# Mutations in an antibody Fv directed at Methanoplanus glutaredoxin

The surface of Methanoplanus glutaredoxin covered by this antibody Fv comprised an exposed helix, a neighboring turn and strand, and the C-terminal helix. All structures and binding effects described here were predicted computationally, and none was measured.

Target sequence: MGENLNIVVYTLEICPNCEILKTFIKANGFEYSELDLSDPVNMTELRLNNVFVREAPVLQVGDTFLTSSEIFKEGSVNADTVLPLIKGD

Starting Fv: VH: EVQLLESGGGVVQPGGSLRLSCAASGFRFIIYVMNWVRQAPGRGLEWVSAIKYPRSNTYYADSVKGRFTISRDNSKNTLYLQMNSLRAEDTAVYYCAKLRRPFLHLPKDLDSDYWGQGTLVTVSS VL: DIVMTQSPLSLPVTPGEPASISCRSSQSFLDALSPLYLDWYLQKPGQSPQLLIYLTSKRASGVPDRFSGSGSGTDFTLKISRVEAEDVGVYYCMQQVGGRATFGQGTRLEIK

Backbone model:
């Protein structure tokens, strides 16, 4: 079993969708760390990795990122995309 | 132990095609950006292509764009490179690699890179 | 795209002496973070490349402290304080930007 290291959620202070994602991750039994999306260093690092952020949240697992449009489908977490990534299988 | 095992190399005529495979094991394949890097005989390293999850986000060196297609099958932990319209200058050892990504905040175990032993592609008339 | 230019391309060194390899990146739009995104690789004879230095100055696991890296703007340097026989090989700088990677031409380090 792989460890649940390297799950990072990029958030903003007022972010309903961030809370939805964080709840989804915890409900599936995973831990995560948070980074502030408004921090210019974090935004620059995302841009250097070809992640074009339009809104929070952004999910990172290892080298891989999902933007909000990839995380959510019709207002809820797109489990078909998100679950394989956070499980790492 | 992490392993990357390339296969599919061989001799092919100019204009021909080959498909390279890289079998990955010992790490969580889906969460990493995977790369092809090549090295012509007696020459330096040349990055060829990369792919990440999801939606098969792909990146190519200008020298191969439009001719090569990178893909991955995360259920088989396998990376592919479809090479079409091959030219003599494509002759090289092709490496499958997980390269360290440029992040400030990665854990130390993500700071490593892994390389296969390579597979030789020879394009000759 | 980025061009990485190394100097020298051939570096004969007497064992026990220092060595220095330079790398210049053509990429300037990332100046605020550029010193952070330069890696060095060593390819020993007959082997696959291996990561030596990452984020300009951090040593990869198992790399001796005689290796050090530094850089500012677009100019980067790899130093070996005392060259040993096992250091023979080709050294490459590399940068990843915009989902692409670029290697320098390589510097062949040889024992005189």

Numbering is sequential along each chain rather than by an antibody scheme. Binder residues are labelled VH or VL, and unlabelled residues belong to the target. Each design was built on and compared with the reference, the best design up to that point.

## CDR-H1 and the target's C-terminal region

The first design carried VH I31F. The isoleucine lay against V61 and G62, and its backbone hydrogen-bonded to D63 and T64. Predicted affinity decreased sharply. Phenylalanine touched V61 and G88 and kept the D63 bond but lost those to T64, suggesting that the bulky ring disturbed the backbone pairing.

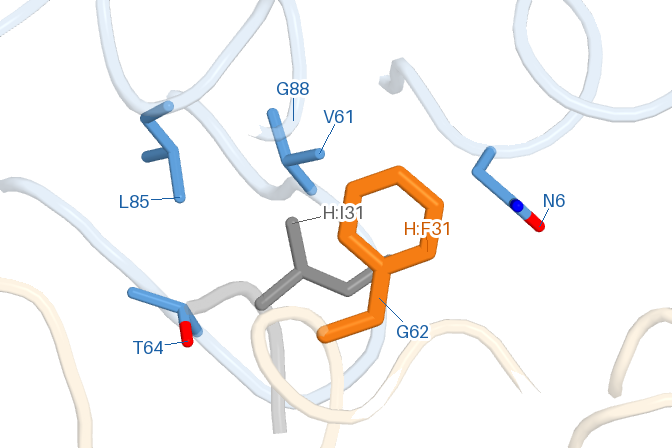
VH I31F near V61, G62, T64 and G88, with the old side chain gray, the new one orange and target residues blue. Only one of the repeated predictions is pictured each time, with dashes for its possible hydrogen bonds; the discussion ignores those that don't recur across predictions.

VH R28W was combined with VH K52G. The arginine had rested on G88, while the lysine only grazed N49, N50 and V51. This design ranked worse. Tryptophan reached M1 and L5 as well as G88, and glycine made no consistent contact. Either mutation could have been responsible.

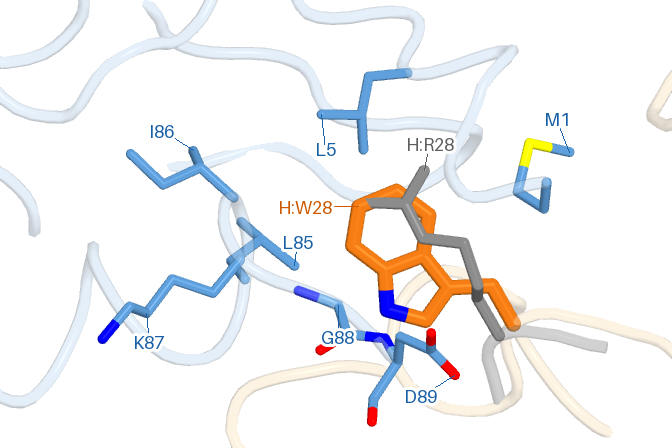
VH R28W with M1, L5 and G88.

## CDR-H3 and CDR-L1 at the exposed helix

The next design paired VH F103L with VL S34L. The phenylalanine contacted E45, N49 and F65, whereas the serine had no stable partner. Predicted affinity increased, and both mutations entered the reference. VH L103 retained E45 and F65, and VL L34 brushed L48. A smaller side chain may have fitted better between helix and strand, but the two contributions were not separated.

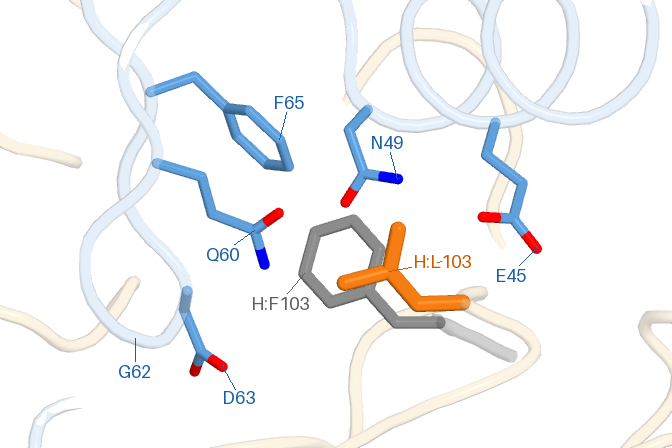
VH F103L with E45, N49 and F65.

## CDR-H2 along the strand and its flanks

VH P54M replaced a proline that sat against L66. The predicted effect was negative. Methionine touched both L66 and T81, but the pairing of the VH I31 and T64 backbones was lost, as was the contact between VH Y32 and D63. Proline's rigidity may have helped position the neighboring loops.

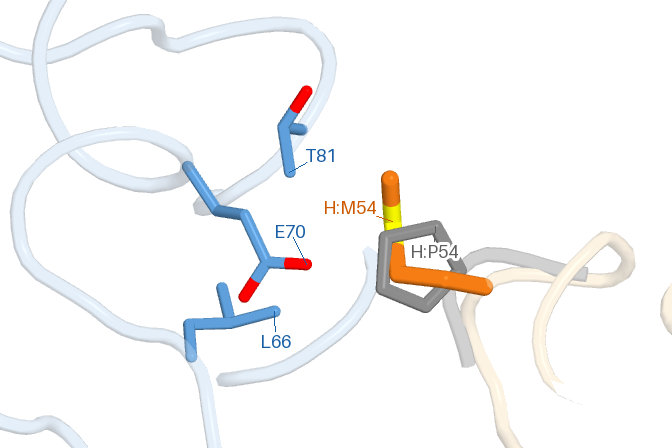
VH P54M with L66, E70 and T81.

VH Y53T removed a tyrosine that hydrogen-bonded to the T81 backbone and lay across T81 and L85. The design ranked worse. Threonine kept only L85, and VH P54 lost L66. The shorter side chain apparently could not span the distance to T81.

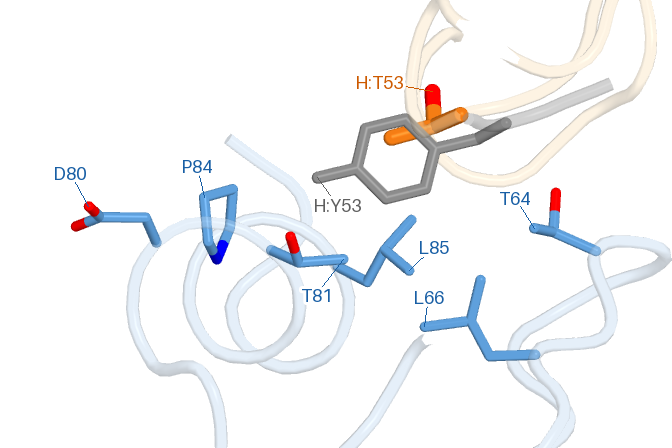
VH Y53T with L66, T81 and L85.

In VH Y59K, lysine replaced a tyrosine that touched and hydrogen-bonded to N50. Predicted affinity was essentially unchanged, and the reference was kept. Lysine hardly reached N50, so the original bond probably contributed little.

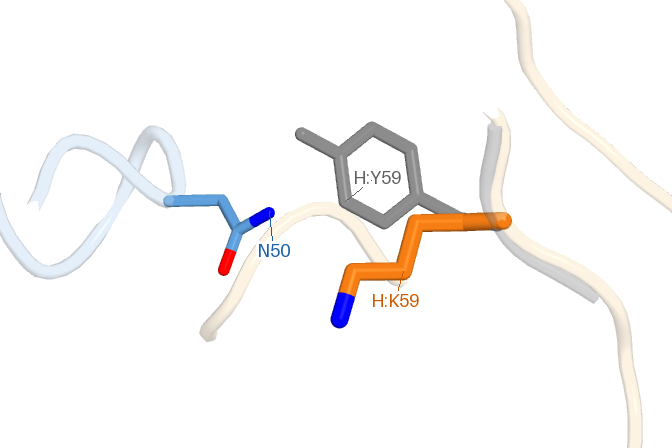
VH Y59K with N50.

## The D63 turn and the edge of the helix

VH Y32D altered a residue that leaned on D63. Predicted affinity decreased. The new carboxylate sat close to that of D63, making charge repulsion the likely cause. CDR-H1 also rearranged, gaining contacts with L85 while losing others with V61, P84 and G88.

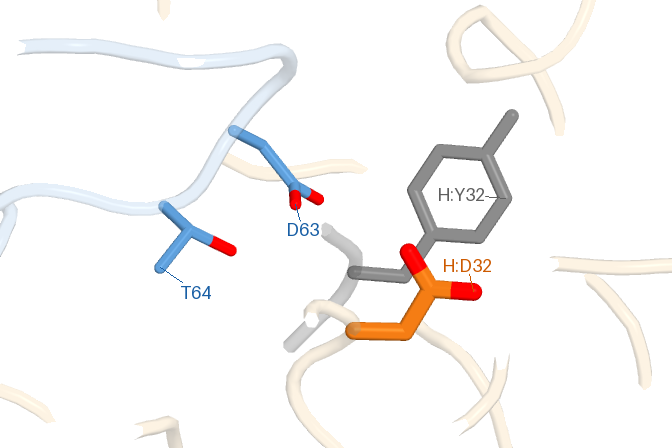
VH Y32D with D63 and T64.

VL L33V shortened a leucine that covered V41 and T44. The design ranked about level with the reference and was not adopted. Valine touched only T44, suggesting that the V41 contact was dispensable.

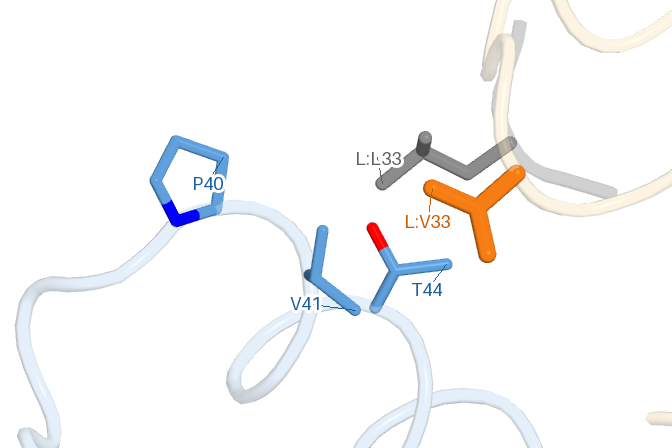
VL L33V with P40, V41 and T44.

## CDR-H2 near F65, L66 and E70

VH P54H placed histidine where proline had met L66. The predicted effect was strongly negative. Histidine found no lasting partner on the target. Together with the methionine result, this suggested that the site suited a compact, rigid residue.

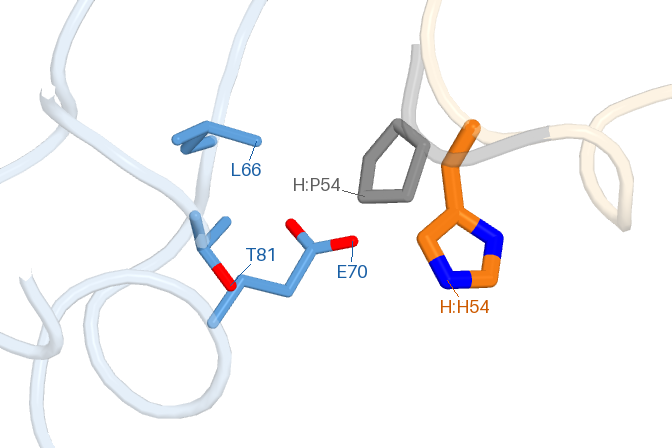
VH P54H with L66, E70 and T81.

VH K52R exchanged the lysine that skimmed N49, N50 and V51 for arginine. This design ranked better and became the reference. Arginine formed a salt bridge with E70 and a hydrogen bond to the F65 backbone, and VH N57 also bonded to E70. The longer reach and multiple donors of the guanidinium group probably allowed it to engage both partners, outweighing losses that included the bond between VH Y59 and N50.

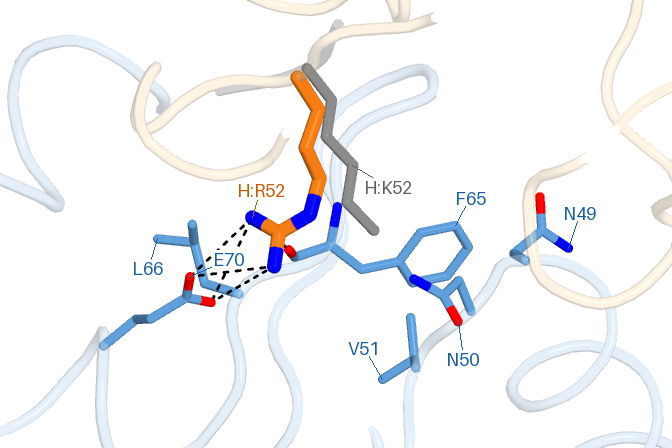
VH K52R with N49, N50, V51, F65 and E70.

## VL contacts with the helix

VL V97I enlarged a valine that rested against L48. The predicted effect was neutral, so valine stayed. Isoleucine made the same contact, and its extra carbon seemed to add nothing useful.

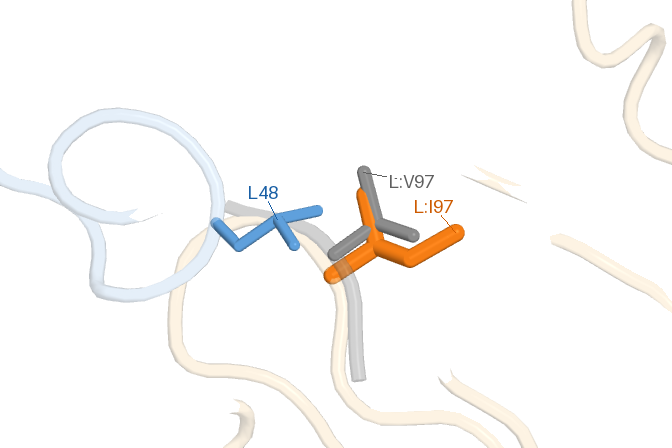
VL V97I with L48.

VH P54H was then combined with VL D31E. The proline contacted L66, while the aspartate touched and hydrogen-bonded to T44 and formed a salt bridge with R47. Predicted affinity decreased steeply. Glutamate kept R47 but lost T44, histidine again had no regular partner, and VH R52 lost F65 and E70. Because VH P54H alone had caused a large drop in the previous reference, it may have sufficed here, leaving the effect of VL D31E uncertain.

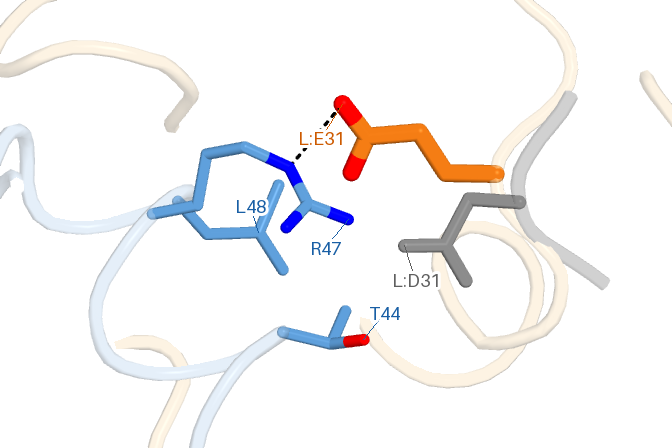
VL D31E with T44, R47 and L48.

## VH loops around the turn and the C-terminal helix

VH K98N and VH D109Q were introduced together. The lysine formed a salt bridge with D63, and the aspartate made only glancing contact with G2. The design ranked worse. Asparagine did not reliably reach the target, and glutamine just grazed N6. Loss of the salt bridge may have contributed, although neither mutation was tested alone.

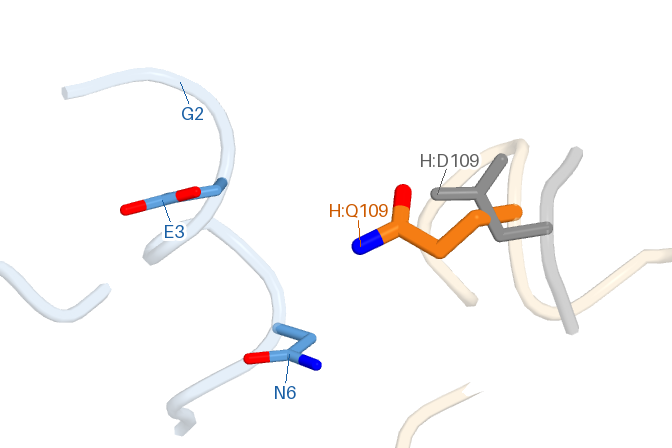
VH D109Q with G2, E3 and N6.

Another design combined VH R52I with VH P107Y. The arginine engaged E70 and the F65 backbone, and the proline touched N6. The predicted effect was negative. Tyrosine lay against G62 and hydrogen-bonded to the G62 and D63 backbones, but isoleucine only brushed D63 and T64. The bond from VH N57 to E70 and the salt bridge from VH K98 to D63 also disappeared. Losing the arginine's interactions was a plausible cause, though the tyrosine's own effect remained unknown.

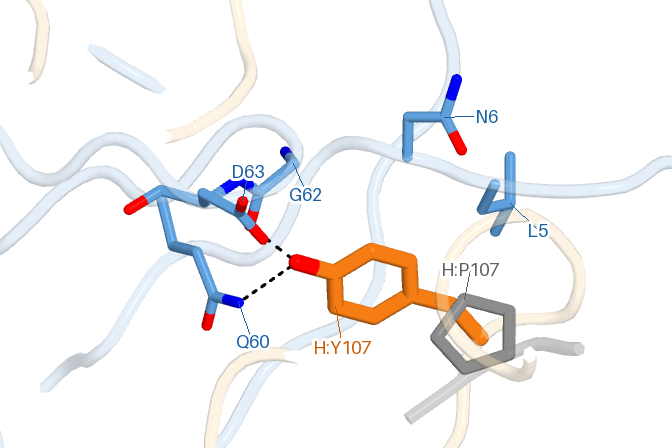
VH P107Y with N6, G62 and D63.

VH Y53W substituted tryptophan for the tyrosine that covered T81 and L85 and bonded to the T81 backbone. The design ranked far worse. Tryptophan touched both residues without forming the hydrogen bond, and VH R52 lost its salt bridge with E70. Threonine had also lacked the T81 bond, so tyrosine's length and terminal hydroxyl both appeared to matter.

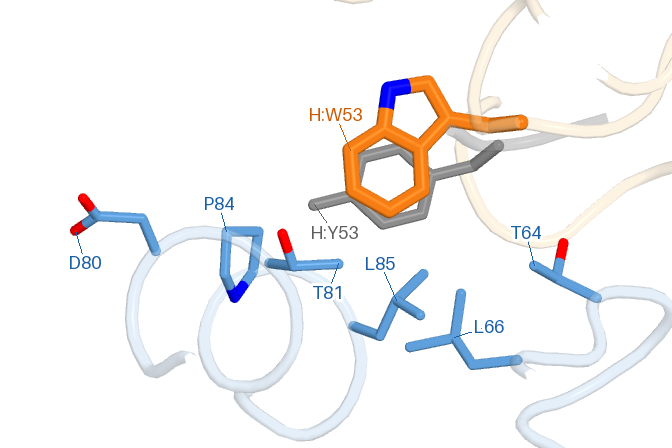
VH Y53W with T64, T81 and L85.

VH I31Q changed the isoleucine that contacted V61 and G62 and bonded through its backbone to D63 and T64. Predicted affinity increased, and the mutation was retained. Glutamine preserved the backbone pairing, touched V61, L85 and G88, and added hydrogen bonds to N6 and the L85 backbone. VH Y32 and VH V33 gained backbone bonds to T64 and D63, respectively, although VH K98 lost its salt bridge. Unlike phenylalanine, the slender, flexible side chain apparently fitted this space while supplying polar partners.

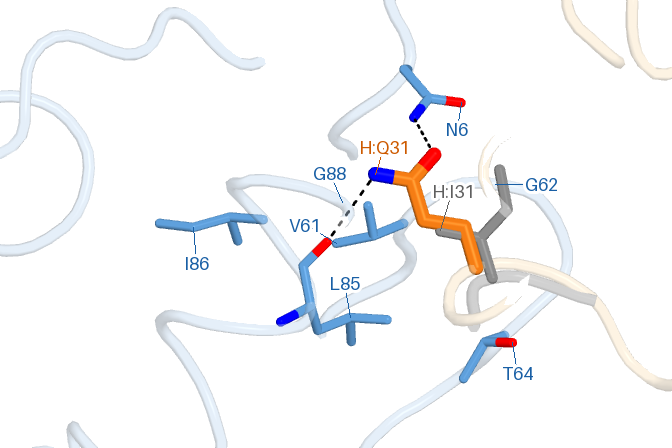
VH I31Q with N6, V61, T64, L85 and G88.

## What the predictions favored on this surface

The best design carried VH I31Q, VH K52R, VH F103L and VL S34L. It ranked far better than the starting Fv, and its interface was predicted with confidence.

Final Fv: VH: EVQLLESGGGVVQPGGSLRLSCAASGFRFIQYVMNWVRQAPGRGLEWVSAIRYPRSNTYYADSVKGRFTISRDNSKNTLYLQMNSLRAEDTAVYYCAKLRRPLLHLPKDLDSDYWGQGTLVTVSS VL: DIVMTQSPLSLPVTPGEPASISCRSSQSFLDALLPLYLDWYLQKPGQSPQLLIYLTSKRASGVPDRFSGSGSGTDFTLKISRVEAEDVGVYYCMQQVGGRATFGQGTRLEIK

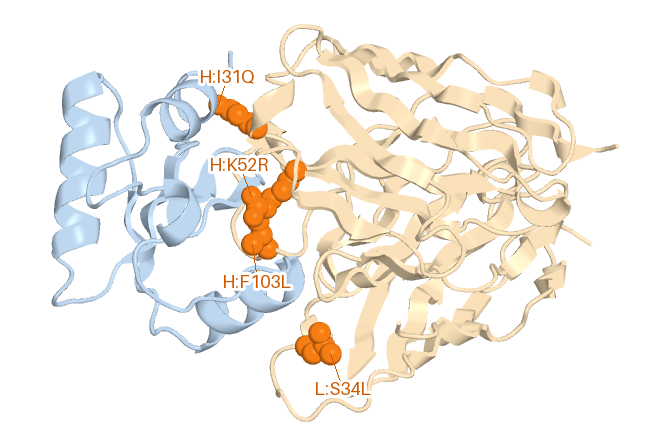
The final complex, with the target pale blue, the binder pale orange and side chains differing from the start as orange spheres.

The predictions favored a binder that paired its backbone with D63 and T64 and placed glutamine at VH 31 to reach N6 and L85. In CDR-H2, they favored arginine at VH 52 for E70 and F65, tyrosine at VH 53 for T81 and L85, and proline at VH 54 beside L66.

Along the exposed helix, leucines at VH 103 and VL 34 were favored as a pair, while VL D31 met T44 and R47 and CDR-L3 held L48. VH 59, VL 33 and VL 97 tolerated the substitutions tried. The predictions argued against an acidic residue beside D63, a bulky ring at VH 31, a smaller or larger residue at VH 53, and replacement of the proline at VH 54.